The target is an HTH LytTR-type domain-containing protein from Paenibacillaceae, possibly represented here by a single domain. Its binding site spans helices, strands and loops and mixes hydrophobic with charged side chains. The binder is a 121-residue nanobody (VHH).

Target sequence: MHQPVTRDRNNESEVIMMDMAEVLYIQTEDGAVVFHTSSGRVYPLVPSLSMYSKHIEALGFYKLDRTNLVNMRKLKDFDEKRGLVYFDETSSADRQSAIVAFMNIGKLKDLITSWIERNLK

Starting binder sequence: QVQLVESGGGVVQPGRSLRLSCAASGFPVLISDIGWYRQAPGKQRELVASIDYLEDTTNYADSVKGRFTISRDNSKNTMYLQMNSLKPEDTAVYYCAKEYIDLGDSPEYYWGQGTQVTVSS

A model of the two together, with the target as the first chain:
């Protein structure tokens, strides 16, 4: 499933077609819906996700915090103590992460770990 | 594929109890926003009880508070509605529902087929 996005929060730059399976996580930031990819942020032309919800759910997106939707097929690592999931195996300070709600880590950790094990095979 | 199958409806006298079940497949009940709705003849479908999995909270319609209890059995991937002290005004088709994931837009739902509850003397 592809969606039109730009690299400009105000949608004034070139429109590109984003494969939603390659989005790492989606997050609301300063009132905008942001798609986080391996090459950085992109901004959907249609900022409402309700039109895509069924298709995004089928791609393996889950809410791990009230502000995110995380592509579980892209998970590579989990820091349970900090409540963070990661999308690459490097341990650099710059690796992209998404938040796991601390109060729900206990019920989410088995799901997260199962996806990571599957993804690393 | 998401599937929801209700059971446990029937005809009961006022003051009696029923327990509705919703067997779910294609998604884990523990980490889903799910609930029960009902529709009486000639009326719009209304919320009865729901679970918000991230906040770990339940919501009930005022008309059923103290009488109805929503719960889950994650080993069976099943949601329940315990209905105590049933009244004739509880007569309706009861539906279980799962919200699509999103970031706070208008919710869309997967619906079960419904189960009839009739309360009459």
């Amino acid at each position: 499933m592809h969606q039109p996005v730009t690299r400009d929060r105000n949608n004034e730059s070139e429109v590109i077609m984003m494969d939603m399976a390659e989005v790492l996580y989606i997050q609301t930031e300063d009132g905008a819906v942001v798609f986080h990819t391996s090459s950085g942020r992109v901004y959907p032309l249609v900022p409402s996700l309700s039109m895509y919800s069924k298709h995004i759910e089928a791609l393996g997106f889950y809410k791990l915090d009230r502000t995110n939707l995380v592509n579980m097929r892209k998970l590579k690592d989990f820091d349970e103590k900090r409540g963070l999931v990661y999308f690459d195996e490097t341990s650099s300070a710059d690796r992209q992460s998404a938040i796991v709600a601390f109060m729900n880590i206990g019920k989410l950790k088995d799901l997260i770990t199962s996806w990571i094990e599957r993804n690393l095979k | 594929q998401v599937q929801l199958v209700e059971s446990g409806g029937g005809v009961v006298q006022p003051g009696r109890s029923l327990r509705l079940s919703c067997a779910a497949s294609g998604f884990p009940v523990l980490i889903s926003d799910i609930g029960w709705y009902r529709q009486a003849p000639g009326k719009q479908r209304e919320l009865v009880a729901s679970i918000d999995y991230l906040e770990d909270t339940t919501n009930y319609a005022d008309s059923v508070k103290g009488r109805f209890t929503i719960s889950r059995d994650n080993s069976k991937n099943t949601m329940y509605l315990q209905m105590n002290s049933l009244k004739p005004e509880d007569t309706a088709v009861y539906y279980c529902a799962k919200e699509y994931i999103d970031l706070g837009d208008s919710p869309e739902y997967y619906w079960g087929q419904g189960t009839q509850v009739t309360v009459s003397s």

Residues are numbered sequentially along each chain, without an antibody numbering scheme. In the starting complex, the binder's CDR1 lies against target Y62 and the helix bearing K107 and L111. CDR2 meets the target loop from K63 to R66, and CDR3 reaches target S53, E57, F61 and L69. All structures and changes in binding are predictions, not measurements.

The first variant carries D102T in CDR3, where the aspartate hydrogen-bonds through its backbone to target K63. Modelled in complex with the target, it seems about equal to the starting design, which is retained. Threonine keeps the bond and touches target S50, while binder L54 loses contact with target R66. A backbone interaction probably depends little on which of these side chains is present.

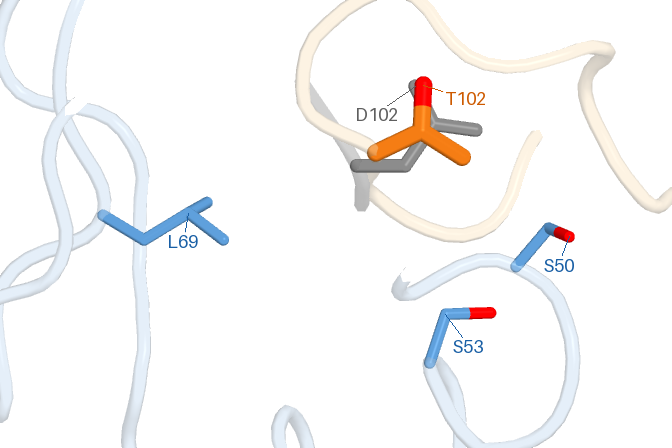
D102T near target S50, S53 and L69, with the old side chain in gray, the new one in orange and target residues in blue. Dashes in these pictures mark polar contacts in a single prediction; a bond that most other predictions lack is treated as absent in the text.

K98H replaces a CDR3 lysine that forms a salt bridge with target E57. With the starting design as the baseline, it lowers predicted affinity and is set aside. The histidine cannot be placed with confidence. Being shorter and mostly uncharged, it is probably a poor partner for the glutamate.

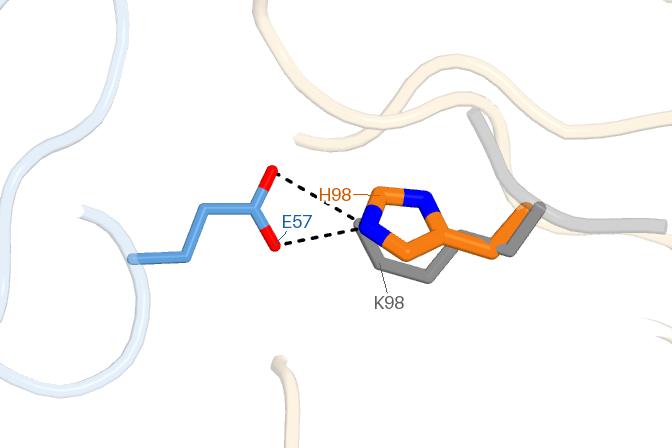
K98H beside target E57.

I31Y alters a CDR1 isoleucine that rests against target Y62, L108 and L111. Predicted binding is greatly enhanced, and this variant becomes the best design so far. Tyrosine contacts target Y62, K107 and L111 and hydrogen-bonds to the K107 backbone, while binder L54 gains contact with target L64. The ring likely preserves hydrophobic packing while its hydroxyl adds a polar anchor.

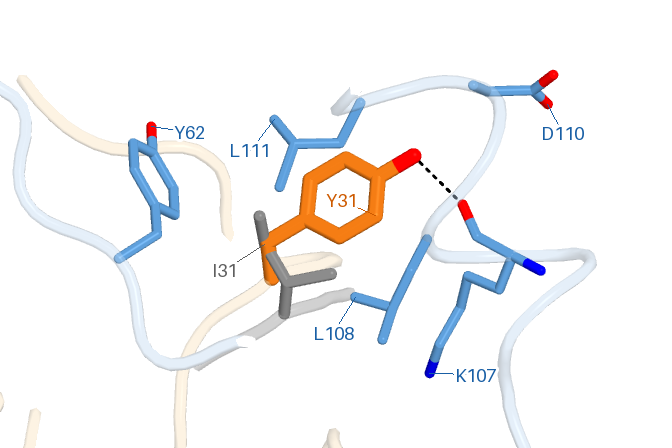
I31Y among target Y62, K107, L108, D110 and L111.

D56E lengthens a CDR2 side chain that forms a salt bridge with target K107. Following this mutation, the binder is expected to bind less tightly than the I31Y design, so aspartate stays. Glutamate keeps the salt bridge and lies against the lysine, and binder Y31 gains contact with target L108. These contacts do not explain the decline, though the more flexible side chain may cost more to hold in place.

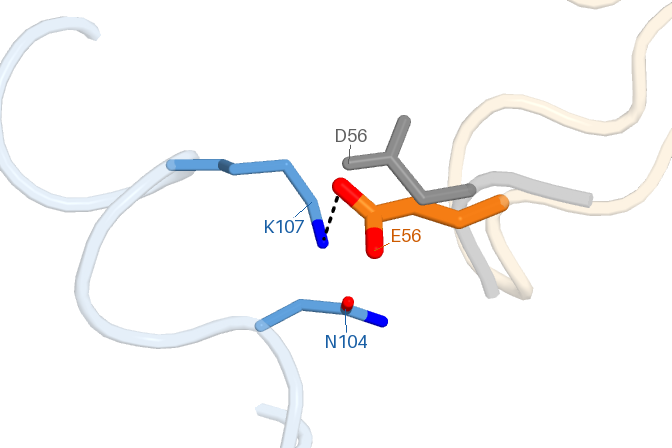
D56E beside target N104 and K107.

L30F changes a CDR1 leucine that leans on target K107. The binder's computed hold on the target is essentially unchanged, and leucine is kept. Phenylalanine touches the same lysine and adds a hydrogen bond to it through the binder backbone, with no evident net benefit.

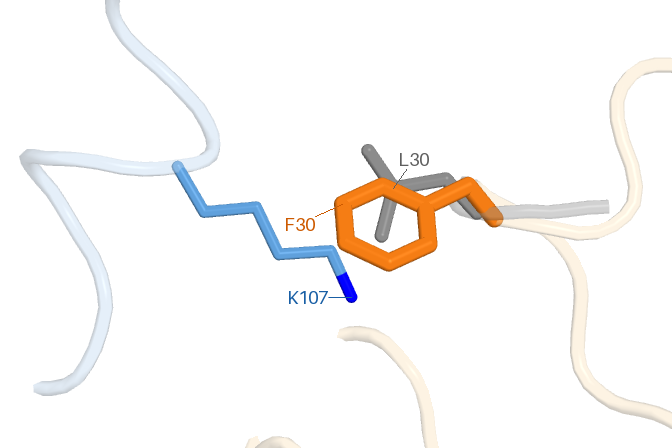
L30F beside target K107.

E55D shortens a CDR2 glutamate that only grazes target M103 and N104. The modelled variant appears to be a stronger binder, making I31Y+E55D the best design so far. Aspartate forms a salt bridge with target R66 and contacts M103, suggesting that the shorter side chain positions its charge better. Elsewhere, binder L30 and D56 gain hydrogen bonds to target K107 and N104, respectively. Target K63 gains a salt bridge with binder D33 but loses its bond to the binder's D102 backbone.

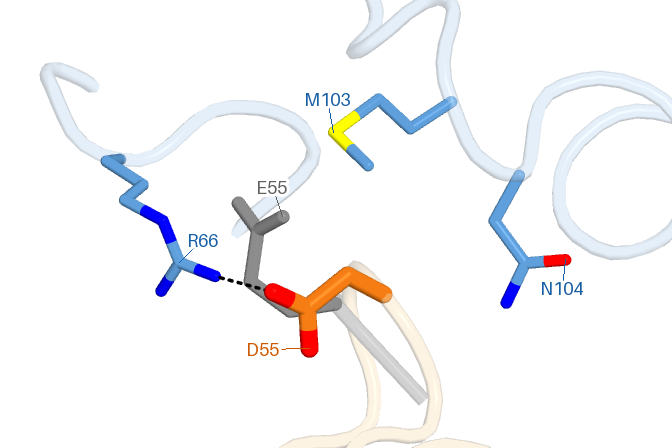
E55D near target R66, M103 and N104.

Y100V replaces a CDR3 tyrosine that at this stage contacts target S53. Relative to the best design so far, it raises predicted affinity and is carried forward. Valine sits against target S53, K54 and E57, and the backbones of binder I101 and D102 regain hydrogen bonds to target E57 and K63. Binder D33, I101 and Y110 lose interactions with target K63, I56 and E57, respectively. The compact side chain may let the loop settle against the helix well enough to outweigh those losses.

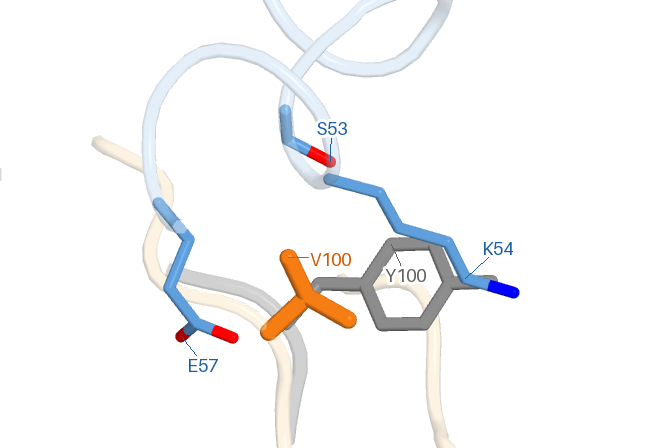
Y100V against target S53, K54 and E57.

V100P puts proline in place of that valine, which touches target S53, K54 and E57. Following this change, the binder is predicted to bind far less tightly, and valine remains. Proline hardly reaches S53 and E57. Binder I101 and L30 lose their backbone bonds to the target, and L103 loses contact with target Q27, although binder D105 gains hydrogen bonds to target S48 and L49. Proline's constrained backbone probably distorts the loop.

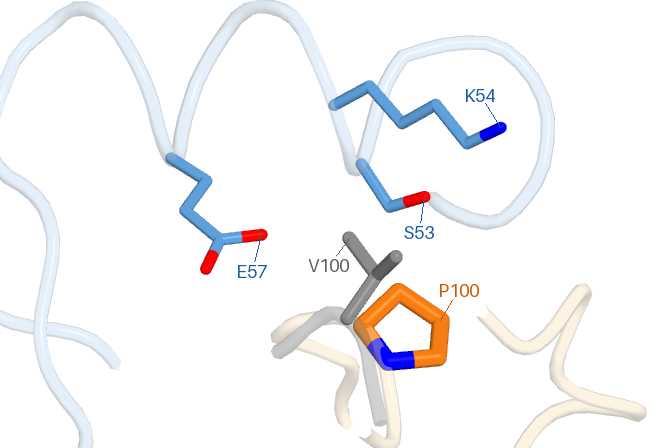
V100P near target S53, K54 and E57.

L30W enlarges the CDR1 leucine, which now both touches target K107 and bonds to it through the backbone. Predicted binding is roughly preserved, and the mutation is not adopted. Tryptophan keeps both interactions, while target K63 exchanges its bond to binder D102 for a salt bridge with binder D33. As with phenylalanine, extra bulk seems to find no useful additional surface.

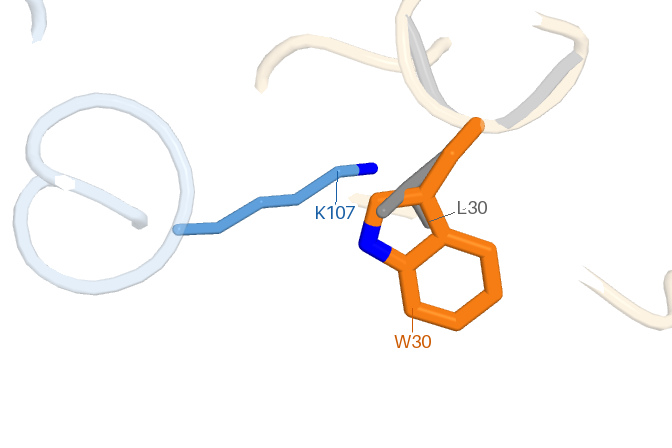
L30W beside target K107.

L54E introduces a charge at a CDR2 leucine that lies along target K63, L64, D65 and R66 and bonds through its backbone to target N104. The binder's modelled hold is much weaker, so leucine is retained. The position of the glutamate is uncertain. Despite the basic residues nearby, it probably sacrifices nonpolar packing and may place a partly buried charge close to target D65.

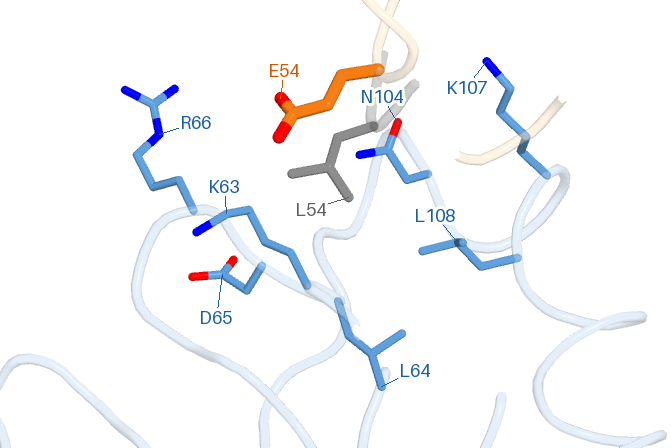
L54E among target K63, L64, D65, R66, N104, K107 and L108.

D52K reverses the charge of a CDR2 aspartate that forms a salt bridge with target R66. In the modelled complex, the variant seems to bind about as well as the best design so far, which stands. Lysine makes no consistent target contact, and binder L103 loses contact with target Q27. The bridge appears dispensable, perhaps because binder D55 also pairs with R66.

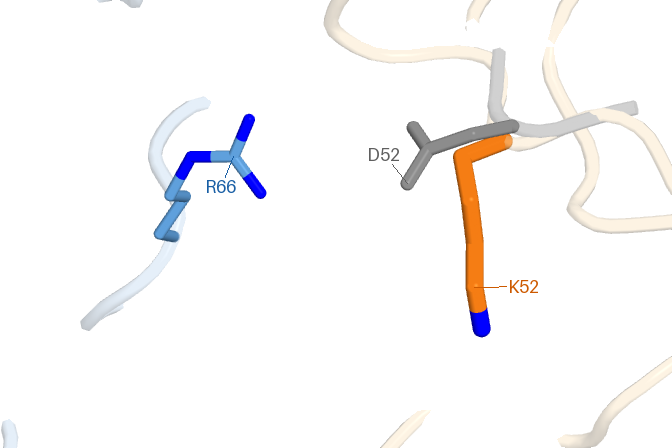
D52K near target R66.

I101L changes the branching of a CDR3 residue that contacts target E57, F61 and L69 and bonds to E57 through its backbone. Against the best design so far, it lowers computed affinity and is dropped. Leucine touches the same residues plus target Y62, but the hydrogen bond disappears, as does the contact between binder V100 and E57. Isoleucine's branch near the backbone may better support the local loop shape.

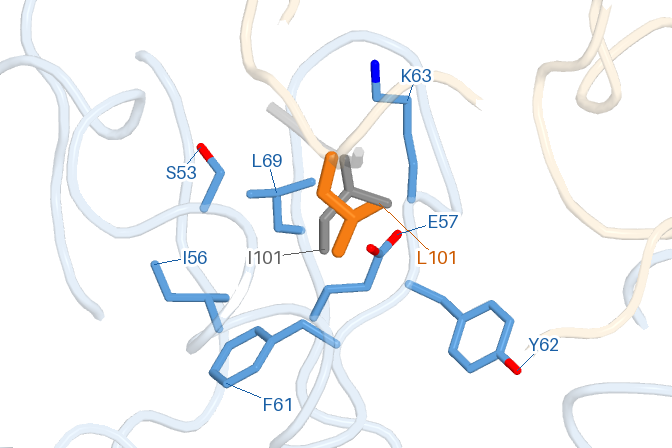
I101L among target S53, I56, E57, F61, Y62, K63 and L69.

D56T removes a CDR2 carboxylate that hydrogen-bonds to target N104 and forms a salt bridge with K107. Predicted binding is sharply diminished, and aspartate is kept. Threonine merely rests against K107. Binder L30 loses its interactions with that lysine and P28 loses contact with target Y62, although binder L54 gains interactions with target N104 and K107. Together with D56E, this suggests that both charge and length matter, with charge the more important.

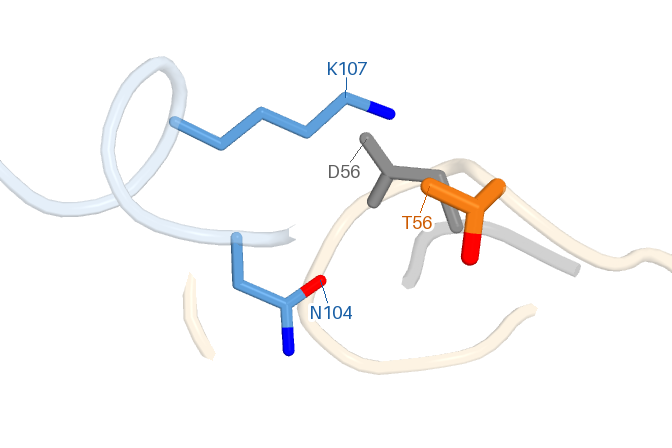
D56T beside target N104 and K107.

Y53F removes the hydroxyl from a CDR2 tyrosine that touches target K63 and hydrogen-bonds to its backbone, while its own backbone bonds to target N104 and K107. After this mutation, the binder is expected to bind less tightly, so tyrosine stays. Phenylalanine keeps the other interactions and also reaches target L108, but it cannot bond to the K63 backbone. That missing bond is the likely cause.

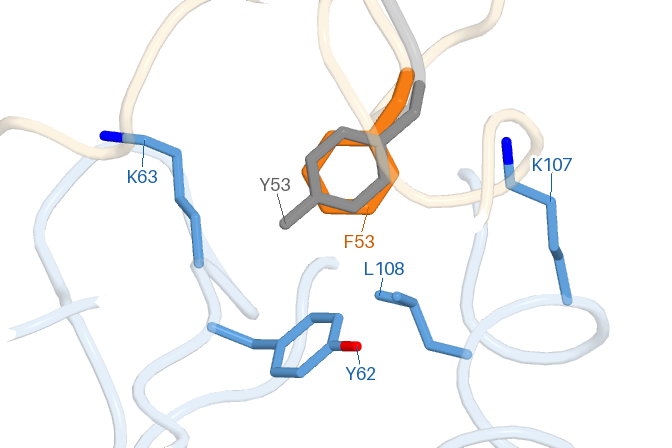
Y53F among target Y62, K63, K107 and L108.

Y31M replaces the CDR1 tyrosine that contacts target Y62, K107 and L111 and bonds to the K107 backbone. The binder's predicted hold is far weaker, and the mutation is discarded. Methionine touches target Y62, L108 and L111, as isoleucine does in the starting design, and binder L30, D56 and I101 lose hydrogen bonds to the target. Aliphatic packing appears insufficient here, although no variant separates the contribution of the tyrosine ring from that of its hydroxyl.

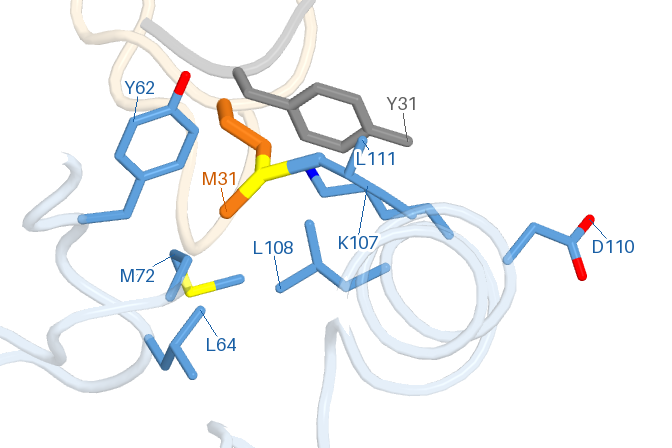
Y31M among target Y62, L64, M72, K107, L108, D110 and L111.

The best design overall is I31Y+E55D+Y100V. Its interface is modelled with confidence, and its predicted binding is far stronger than that of the starting design.

Final binder sequence: QVQLVESGGGVVQPGRSLRLSCAASGFPVLYSDIGWYRQAPGKQRELVASIDYLDDTTNYADSVKGRFTISRDNSKNTMYLQMNSLKPEDTAVYYCAKEVIDLGDSPEYYWGQGTQVTVSS

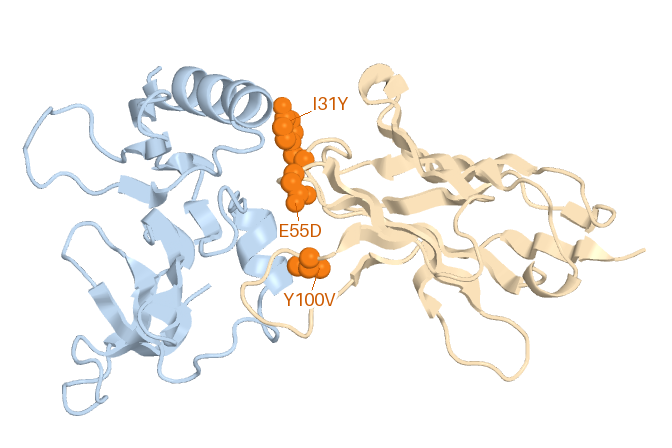
The whole final complex, with the target in pale blue, the binder in pale orange and the side chains changed by I31Y+E55D+Y100V as orange spheres.

Against this target, the predictions favor tyrosines at binder positions 31 and 53, where they combine packing with hydrogen bonds to the target backbone. They favor short acidic side chains at 55 and 56, facing target R66 and K107, and lysine at 98, facing target E57. The preferred nonpolar residues are leucine at 54 along the target's K63 to R66 loop, valine at 100 against the helix bearing S53 and E57, and isoleucine at 101 beside target F61 and L69. Binder positions 30, 52 and 102 tolerate the substitutions tested without benefiting from them. The predictions weigh most heavily against methionine at 31, glutamate at 54, threonine at 56 and proline at 100. They also disfavor K98H and even the conservative D56E, Y53F and I101L, so the reach, hydrogen bonding and branching of a side chain appear to matter alongside its general chemical class.